Engineer: The target is a cupin type-2 domain-containing protein: MADSDPKAALQRGRFDIGVIAAALPDSATTMLVDTYLTDRPAASARVFRVYRPTPAHYHAGCDEYLYVLSGRGTFWIGDASDEAEFGPGQLLFFERGVVHALPRLIEEPVVFLSVDTPRRAPTDVIFVDPATGTAESFMARNATGSDPA

The starting design is a 94-residue minibinder: SEKEKFVSKMADIALEFVREYLKTGDLEGVLKKMEKEGLTEEQIFYLRNFHEVIKKVPPKELEEKLKNPKEFKKAIEEWLRKFMEQLKEYENIV

A model of the two together, with the target as the first chain:
């Protein structure tokens, strides 16, 4: 199914999640690679593998459920000072507006079955500390300093 | 180039965001208002992330920077370029 017409997606179906997860590549240049199972206005489901830690971010308009299919890592079970481990068979939940991160990958491959409800808008990813720095770094560095390549 | 045209236009949007914030004192209200002003999805993405930077900056420093809007626009453009480079790692999140 093409992303440009998600309403033509399956109205019913069965997905072999193990086969789909096994087909994800062993390496990637991006933080994650996903495969969508369904993509509907009320909710979308995908299987994805994470290749690098995720930065702190949140989604303003959707809740996110992450079921651990394989691997081990850490996530913020509270704020950044409250880091906990996750492992297979566990479900991670983040209500919209809740800042979350996966700061460490411990045992790979780290693979999730993910549901966003409602469907996540493409613009609905807000980074809490964008890579170009804090308010101090932005104001001081950009006035006097160099740019990244 | 198309990238530099986008960066310049986006920096103008970001400047307007700061000006409206300082005029109204309502950072979140200005963000919600501007999201509905015909921006593309890509422009909204950058505005939302720029908002996270601005909410950490004291308003007096923003007022001082606006005294030289050409230099402030340049600083915003440099921030955009840095952020765009970092986003290459996060392609599937974005």
């Amino acid at each position: 199914m093409a992303d440009s017409d998600p309403k033509a997606a399956l109205q019913r179906g069965r997905f072999d999640i193990g086969v789909i997860a096994a087909a994800l590549p062993d390496s990637a240049t991006t933080m994650l690679v996903d495969t969508y199972l369904t993509d509907r206005p009320a909710a979308s489901a995908r299987v994805f593998r994470v290749y690098r830690p995720t930065p702190a971010h949140y989604h303003a308009g959707c809740d996110e459920y992450l079921y651990v299919l394989s691997g081990r890592g850490t996530f913020w079970i509270g704020d950044a000072s409250d880091e906990a481990e996750f492992g297979p068979g566990q479900l991670l939940f983040f209500e919209r507006g809740v800042v979350h991160a996966l700061p460490r990958l411990i045992e790979e491959p780290v693979v999730f079955l993910s549901v966003d409800t409602p469907r996540r808008a493409p613009t609905d990813v807000i980074f809490v500390d964008p890579a170009t720095g804090t308010a101090e770094s932005f104001m001081a560095r950009n006035a006097t300093g160099s740019d990244p390549a | 180039s198309e990238k530099e045209k986008f960066v310049s236009k986006m920096a103008d949007i970001a400047l307007e965001f700061v000006r409206e914030y300082l005029k109204t004192g309502d950072l979140e209200g200005v963000l919600k208002k501007m999201e509905k002003e015909g921006l593309t999805e890509e422009q909204i993405f950058y505005l939302r992330n720029f908002h996270e930077v601005i909410k950490k900056v004291p308003p007096k420093e923003l007022e001082e920077k606006l005294k030289n809007p050409k230099e402030f626009k340049k600083a915003i453009e440099e921030w955009l370029r840095k952020f765009m480079e970092q986003l290459k790692e996060y392609e599937n999140i974005v």

How does it sit?

Analyst: It has no reliable placement on the target. All structures and binding effects here are computed, not measured.

Engineer: What does N49L do, in the binder's third helix?

Analyst: Without a settled pose, N49 has no assignable partner. The change is predicted to be damaging. The mutant is also unplaced, so contacts offer no explanation.

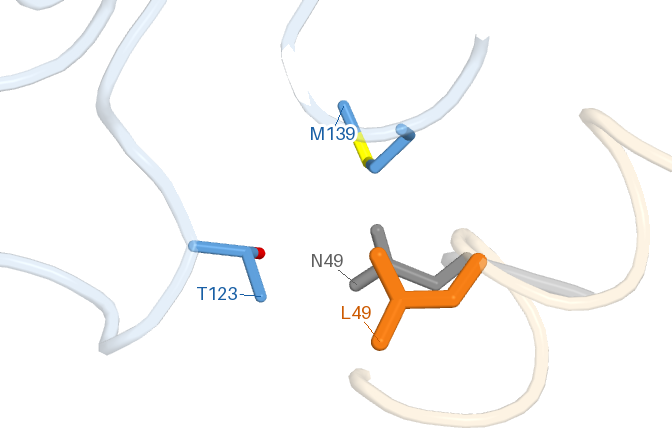
N49L near target T123 and M139, with the old side chain overlaid in gray, the new one orange and target residues blue. Dashes in these pictures mark polar contacts in a single prediction; the discussion ignores those that don't recur across predictions.

Engineer: And V57L, in the following loop?

Analyst: V57 likewise has no known partner. Leucine is predicted to be tolerated, but the pose stays uncertain and the start remains the working design.

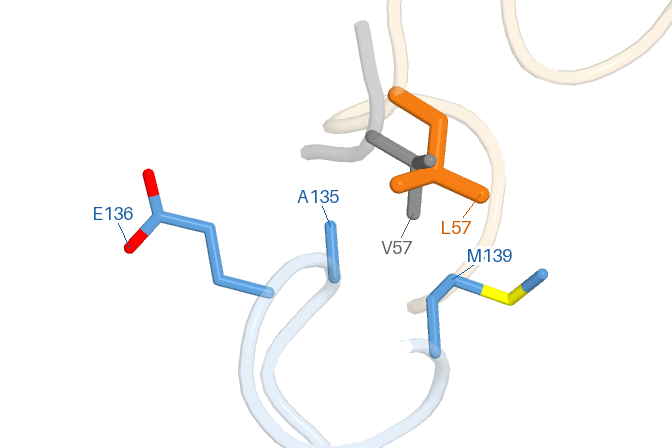
V57L with target A135, E136 and M139.

Engineer: What about reversing a charge in helix 5 with K82E?

Analyst: K82 has no defined contact. The reversal is predicted to be highly advantageous, and this mutant becomes the working design. E82 forms a salt bridge with target R141. Replacing likely repulsion with attraction probably helps the binder settle.

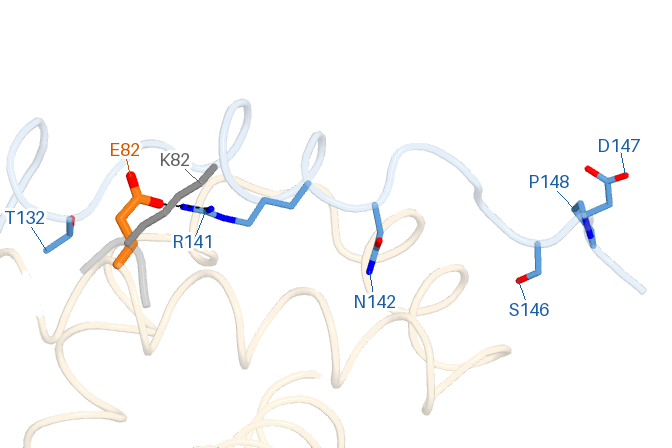
K82E with target T132, R141 and N142.

Engineer: What happens with E78I, a turn away?

Analyst: E78 only grazes target R141. Isoleucine is predicted to be damaging. The pose becomes uncertain again, suggesting that negative charge near the arginine helps even without close contact.

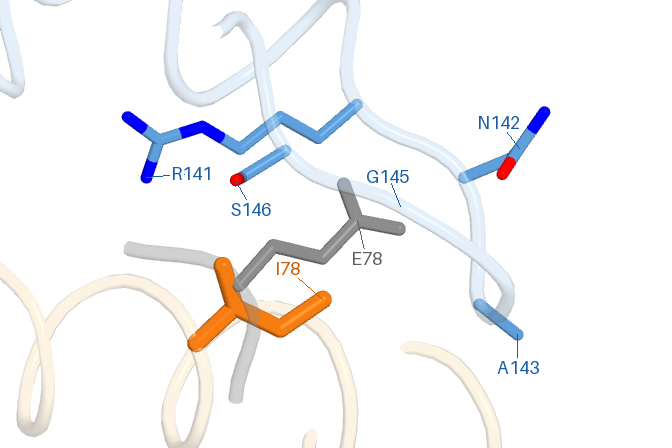
E78I with target R141, N142 and A143.

Engineer: And E61N, in helix 4?

Analyst: E61 brushes target M139. The prediction is damaging. N61 hydrogen-bonds to the backbone of target N142 and A143, but binder V53 and W79 lose their hold on target T132, which may outweigh the gain.

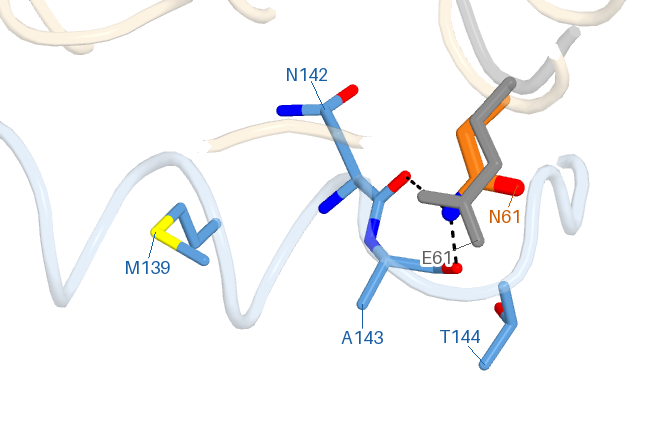
E61N with target M139, N142 and A143.

Engineer: How does N49D fare?

Analyst: In the working design, N49 hydrogen-bonds to the backbone of target V125 and F127. Aspartate is predicted to be severely damaging, and no dependable pose remains. The amide's ability to donate hydrogen bonds probably matters, since both aspartate and leucine lack it.

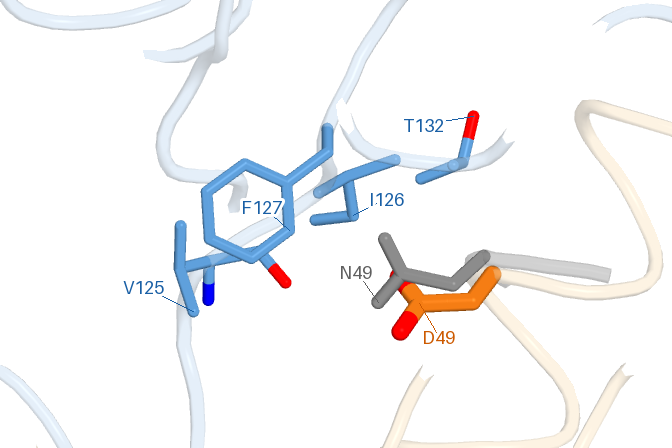
N49D, laid onto the earlier pose, with target V125, I126 and F127.

Engineer: What about adding a hydroxyl in helix 5 with F83Y?

Analyst: F83 rests against target F127 and T132. The addition is predicted to be damaging. Y83 keeps F127, but the pose shifts. Binder E42 and F45 reach target T123 and D124, while contacts with target T132 and A135 disappear. The hydroxyl may fit poorly here.

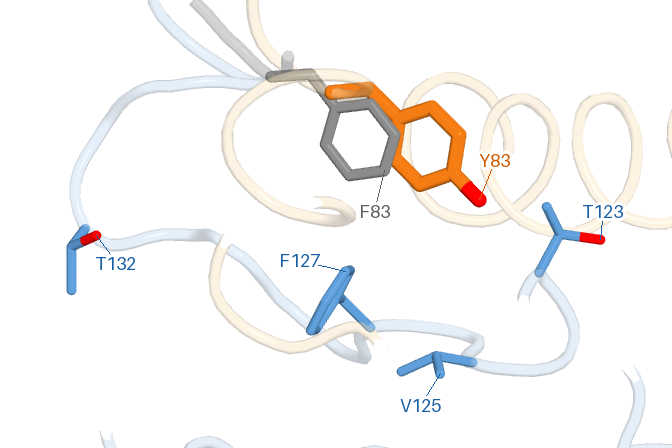
F83Y with target V125, F127 and T132.

Engineer: Suppose K60E, Q86F and V94I come together?

Analyst: K60, in helix 4, has no stable partner. Q86, in helix 5, skims target A131 and T132. Terminal V94 lies against target F48, its backbone bonding to target H57, H59 and H100. The combination is predicted to be advantageous and becomes the working design. F86 meets target P55, F127 and A131, while E60 and I94 make no lasting contact. The ring plausibly suits that nonpolar patch, but no change can be credited alone.

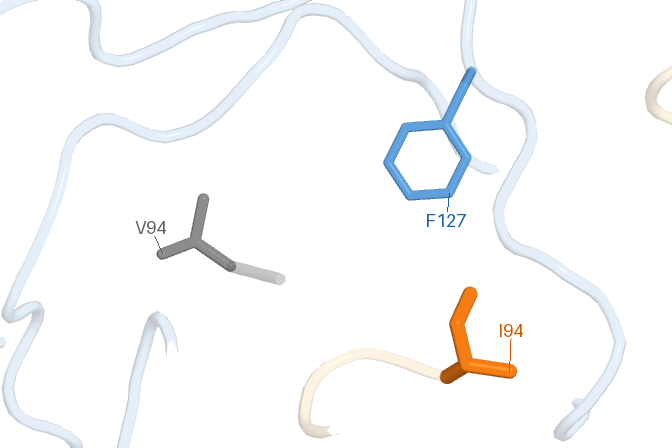
V94I, with the old binder overlaid, near target F127.

Engineer: And E91G, in the binder's tail?

Analyst: E91 holds nothing steadily. Glycine is predicted to be advantageous and joins the working design. It has no steady contact either, but binder E89 gains a salt bridge with target R52 and a backbone hydrogen bond with M31. Added flexibility may let the tail rearrange.

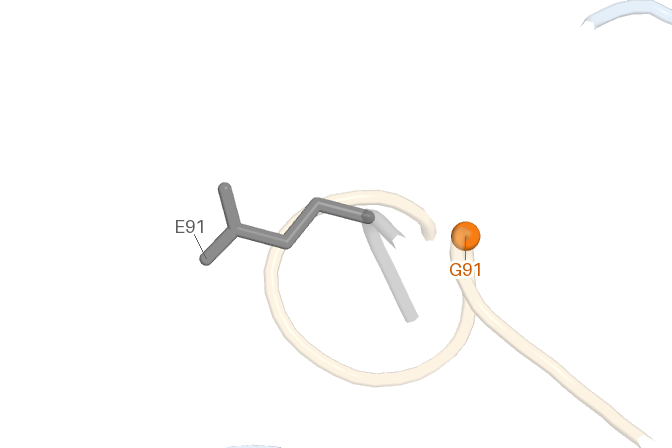
E91G, with the old binder overlaid and no target residue close enough to draw.

Engineer: What do R48G, F86Y and I93D do together?

Analyst: R48, in helix 3, leans on target I126, and F86 on target F127 and T132. In the tail, I93 nestles among target residues including M31, P55, V125 and F127. The trio is predicted to be very damaging. G48 hardly reaches I126, Y86 trades T132 for P130, and D93 loses its packing and sits near the like charge of target D34. Lost burial and repulsion are plausible causes, though their shares are unknown.

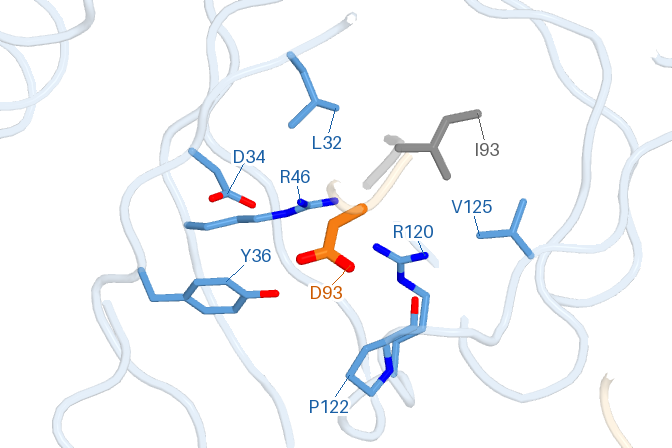
I93D with target D34, R46 and V125.

Engineer: And K74F and L87R in helix 5, with N92Q in the tail?

Analyst: K74 has no regular partner, and L87 touches target F127. N92 lies on target L32 and hydrogen-bonds to D34 and R46. This mutant's predicted effect is damaging. F74 reaches target G145, but R87 leaves F127 and Q92 loses R46. Either loss could contribute.

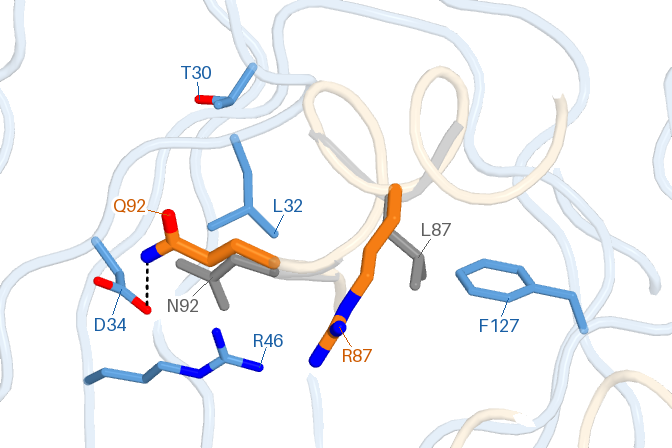
N92Q and L87R with target L32, D34, R46 and F127.

Engineer: What about N68Q, in the loop before helix 5?

Analyst: N68 makes no persistent contact. Glutamine is predicted to be tolerated, with no real gain, and is not kept. It finds no partner either, which probably explains the indifference.

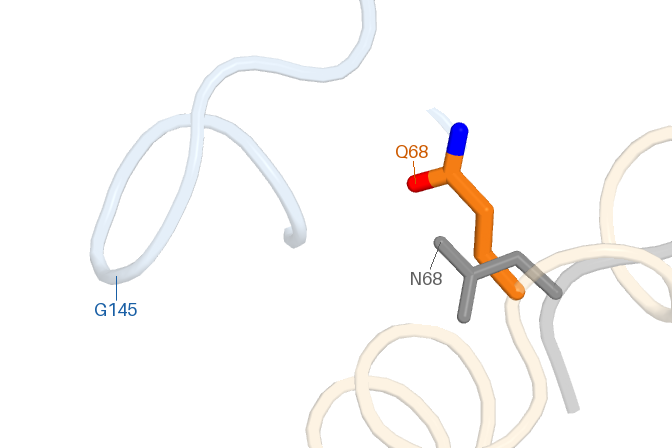
N68Q with target G145.

Engineer: How does F83Y behave in the present working design?

Analyst: Here F83 contacts target F127. Tyrosine is predicted to be strongly damaging. It still touches F127, so the contacts don't explain the drop, but both tyrosine mutants are consistent with a cost for burying the hydroxyl.

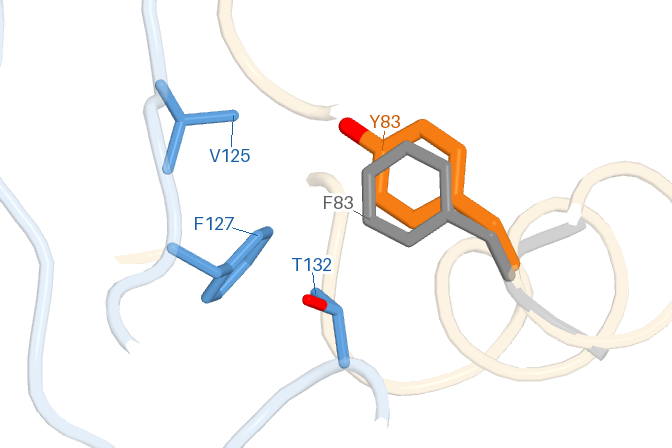
F83Y with target V125, F127 and T132.

Engineer: And a larger terminal residue, I94F?

Analyst: I94 now sits among target residues including F48, T54, L66 and L102. Predictions rate the ring as tolerated, and the working design keeps isoleucine. F94 retains much of that packing and adds target M31 and L32, so this spot seems to accept either hydrophobic shape.

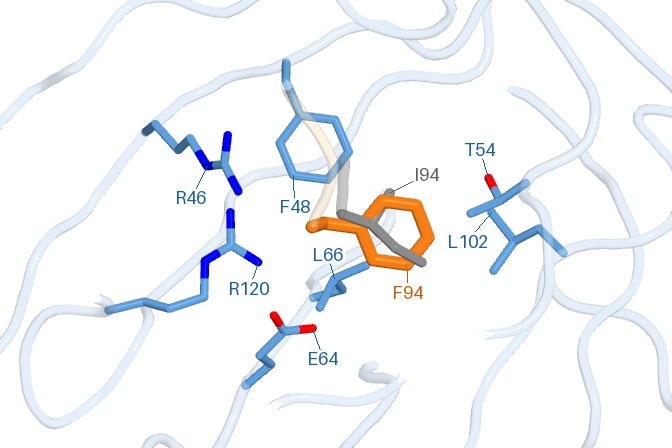
I94F with target F48, T54, L66 and L102.

Engineer: What does N92Y do?

Analyst: N92 still touches target L32 and bonds to D34 and R46. The change is predicted to be advantageous and enters the working design. Y92 lies instead against target M31, V125 and F127, and binder helix 3 gains contacts with target P122, T123 and F127. Covering nonpolar surface probably repays the lost hydrogen bonds.

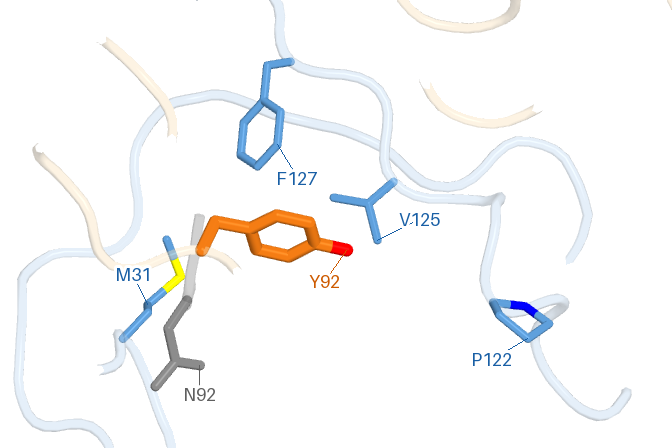
N92Y, with the old binder overlaid, near target M31, V125 and F127.

Engineer: And E89A, at the end of helix 5?

Analyst: E89 now bonds to target R52 through its own backbone. Alanine is predicted to be damaging. That bond survives, but binder Y90, I93 and I94 lose contacts with target M31, T30 and P122, respectively. Glutamate may help position the tail, perhaps through attraction to R52.

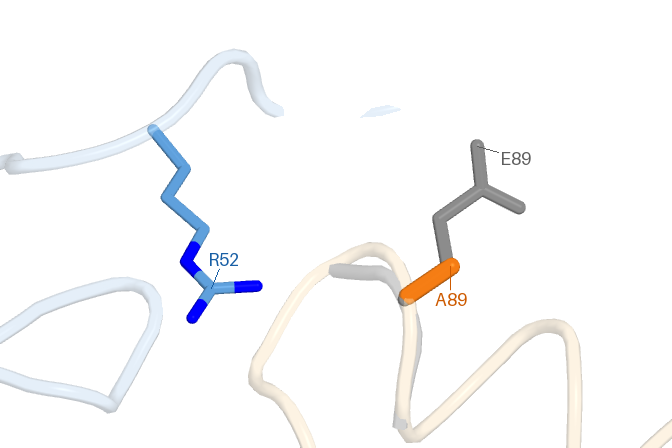
E89A with target R52.

Engineer: Which design comes out best overall?

Analyst: The one carrying K60E, K82E, Q86F, E91G, N92Y and V94I: SEKEKFVSKMADIALEFVREYLKTGDLEGVLKKMEKEGLTEEQIFYLRNFHEVIKKVPPEELEEKLKNPKEFKKAIEEWLREFMEFLKEYGYII

It has a confidently modelled interface and is predicted to bind far better than the start.

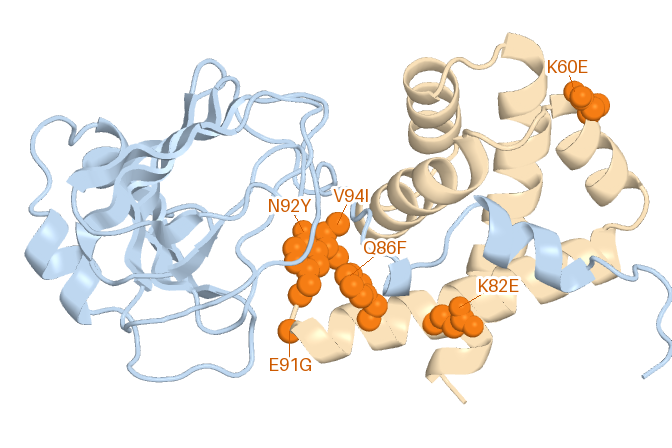
The final complex, with the target pale blue, the binder pale orange and side chains that differ from the start as orange spheres.

Engineer: What does this target want from a binder?

Analyst: The predictions favor hydrophobic cover for two target phenylalanines. Binder F45, F83, F86, L87 and Y92 surround target F127. Binder F50, V53, I54, F72, A75, I76 and W79 gather around target F138, though those positions are untested.

They also favor specific polar partners: glutamates at binder positions 78 and 82 near target R141, asparagine at 49 for the backbone of target V125 and F127, and glutamates at 61 and 89. In the tail, they prefer glycine at 91 and an aromatic ring at 92.

They disfavor lysine at 82, leucine or aspartate at 49, and tyrosine at 83. Charges at hydrophobic positions 87 and 93 also look risky, although that evidence comes only from combined changes.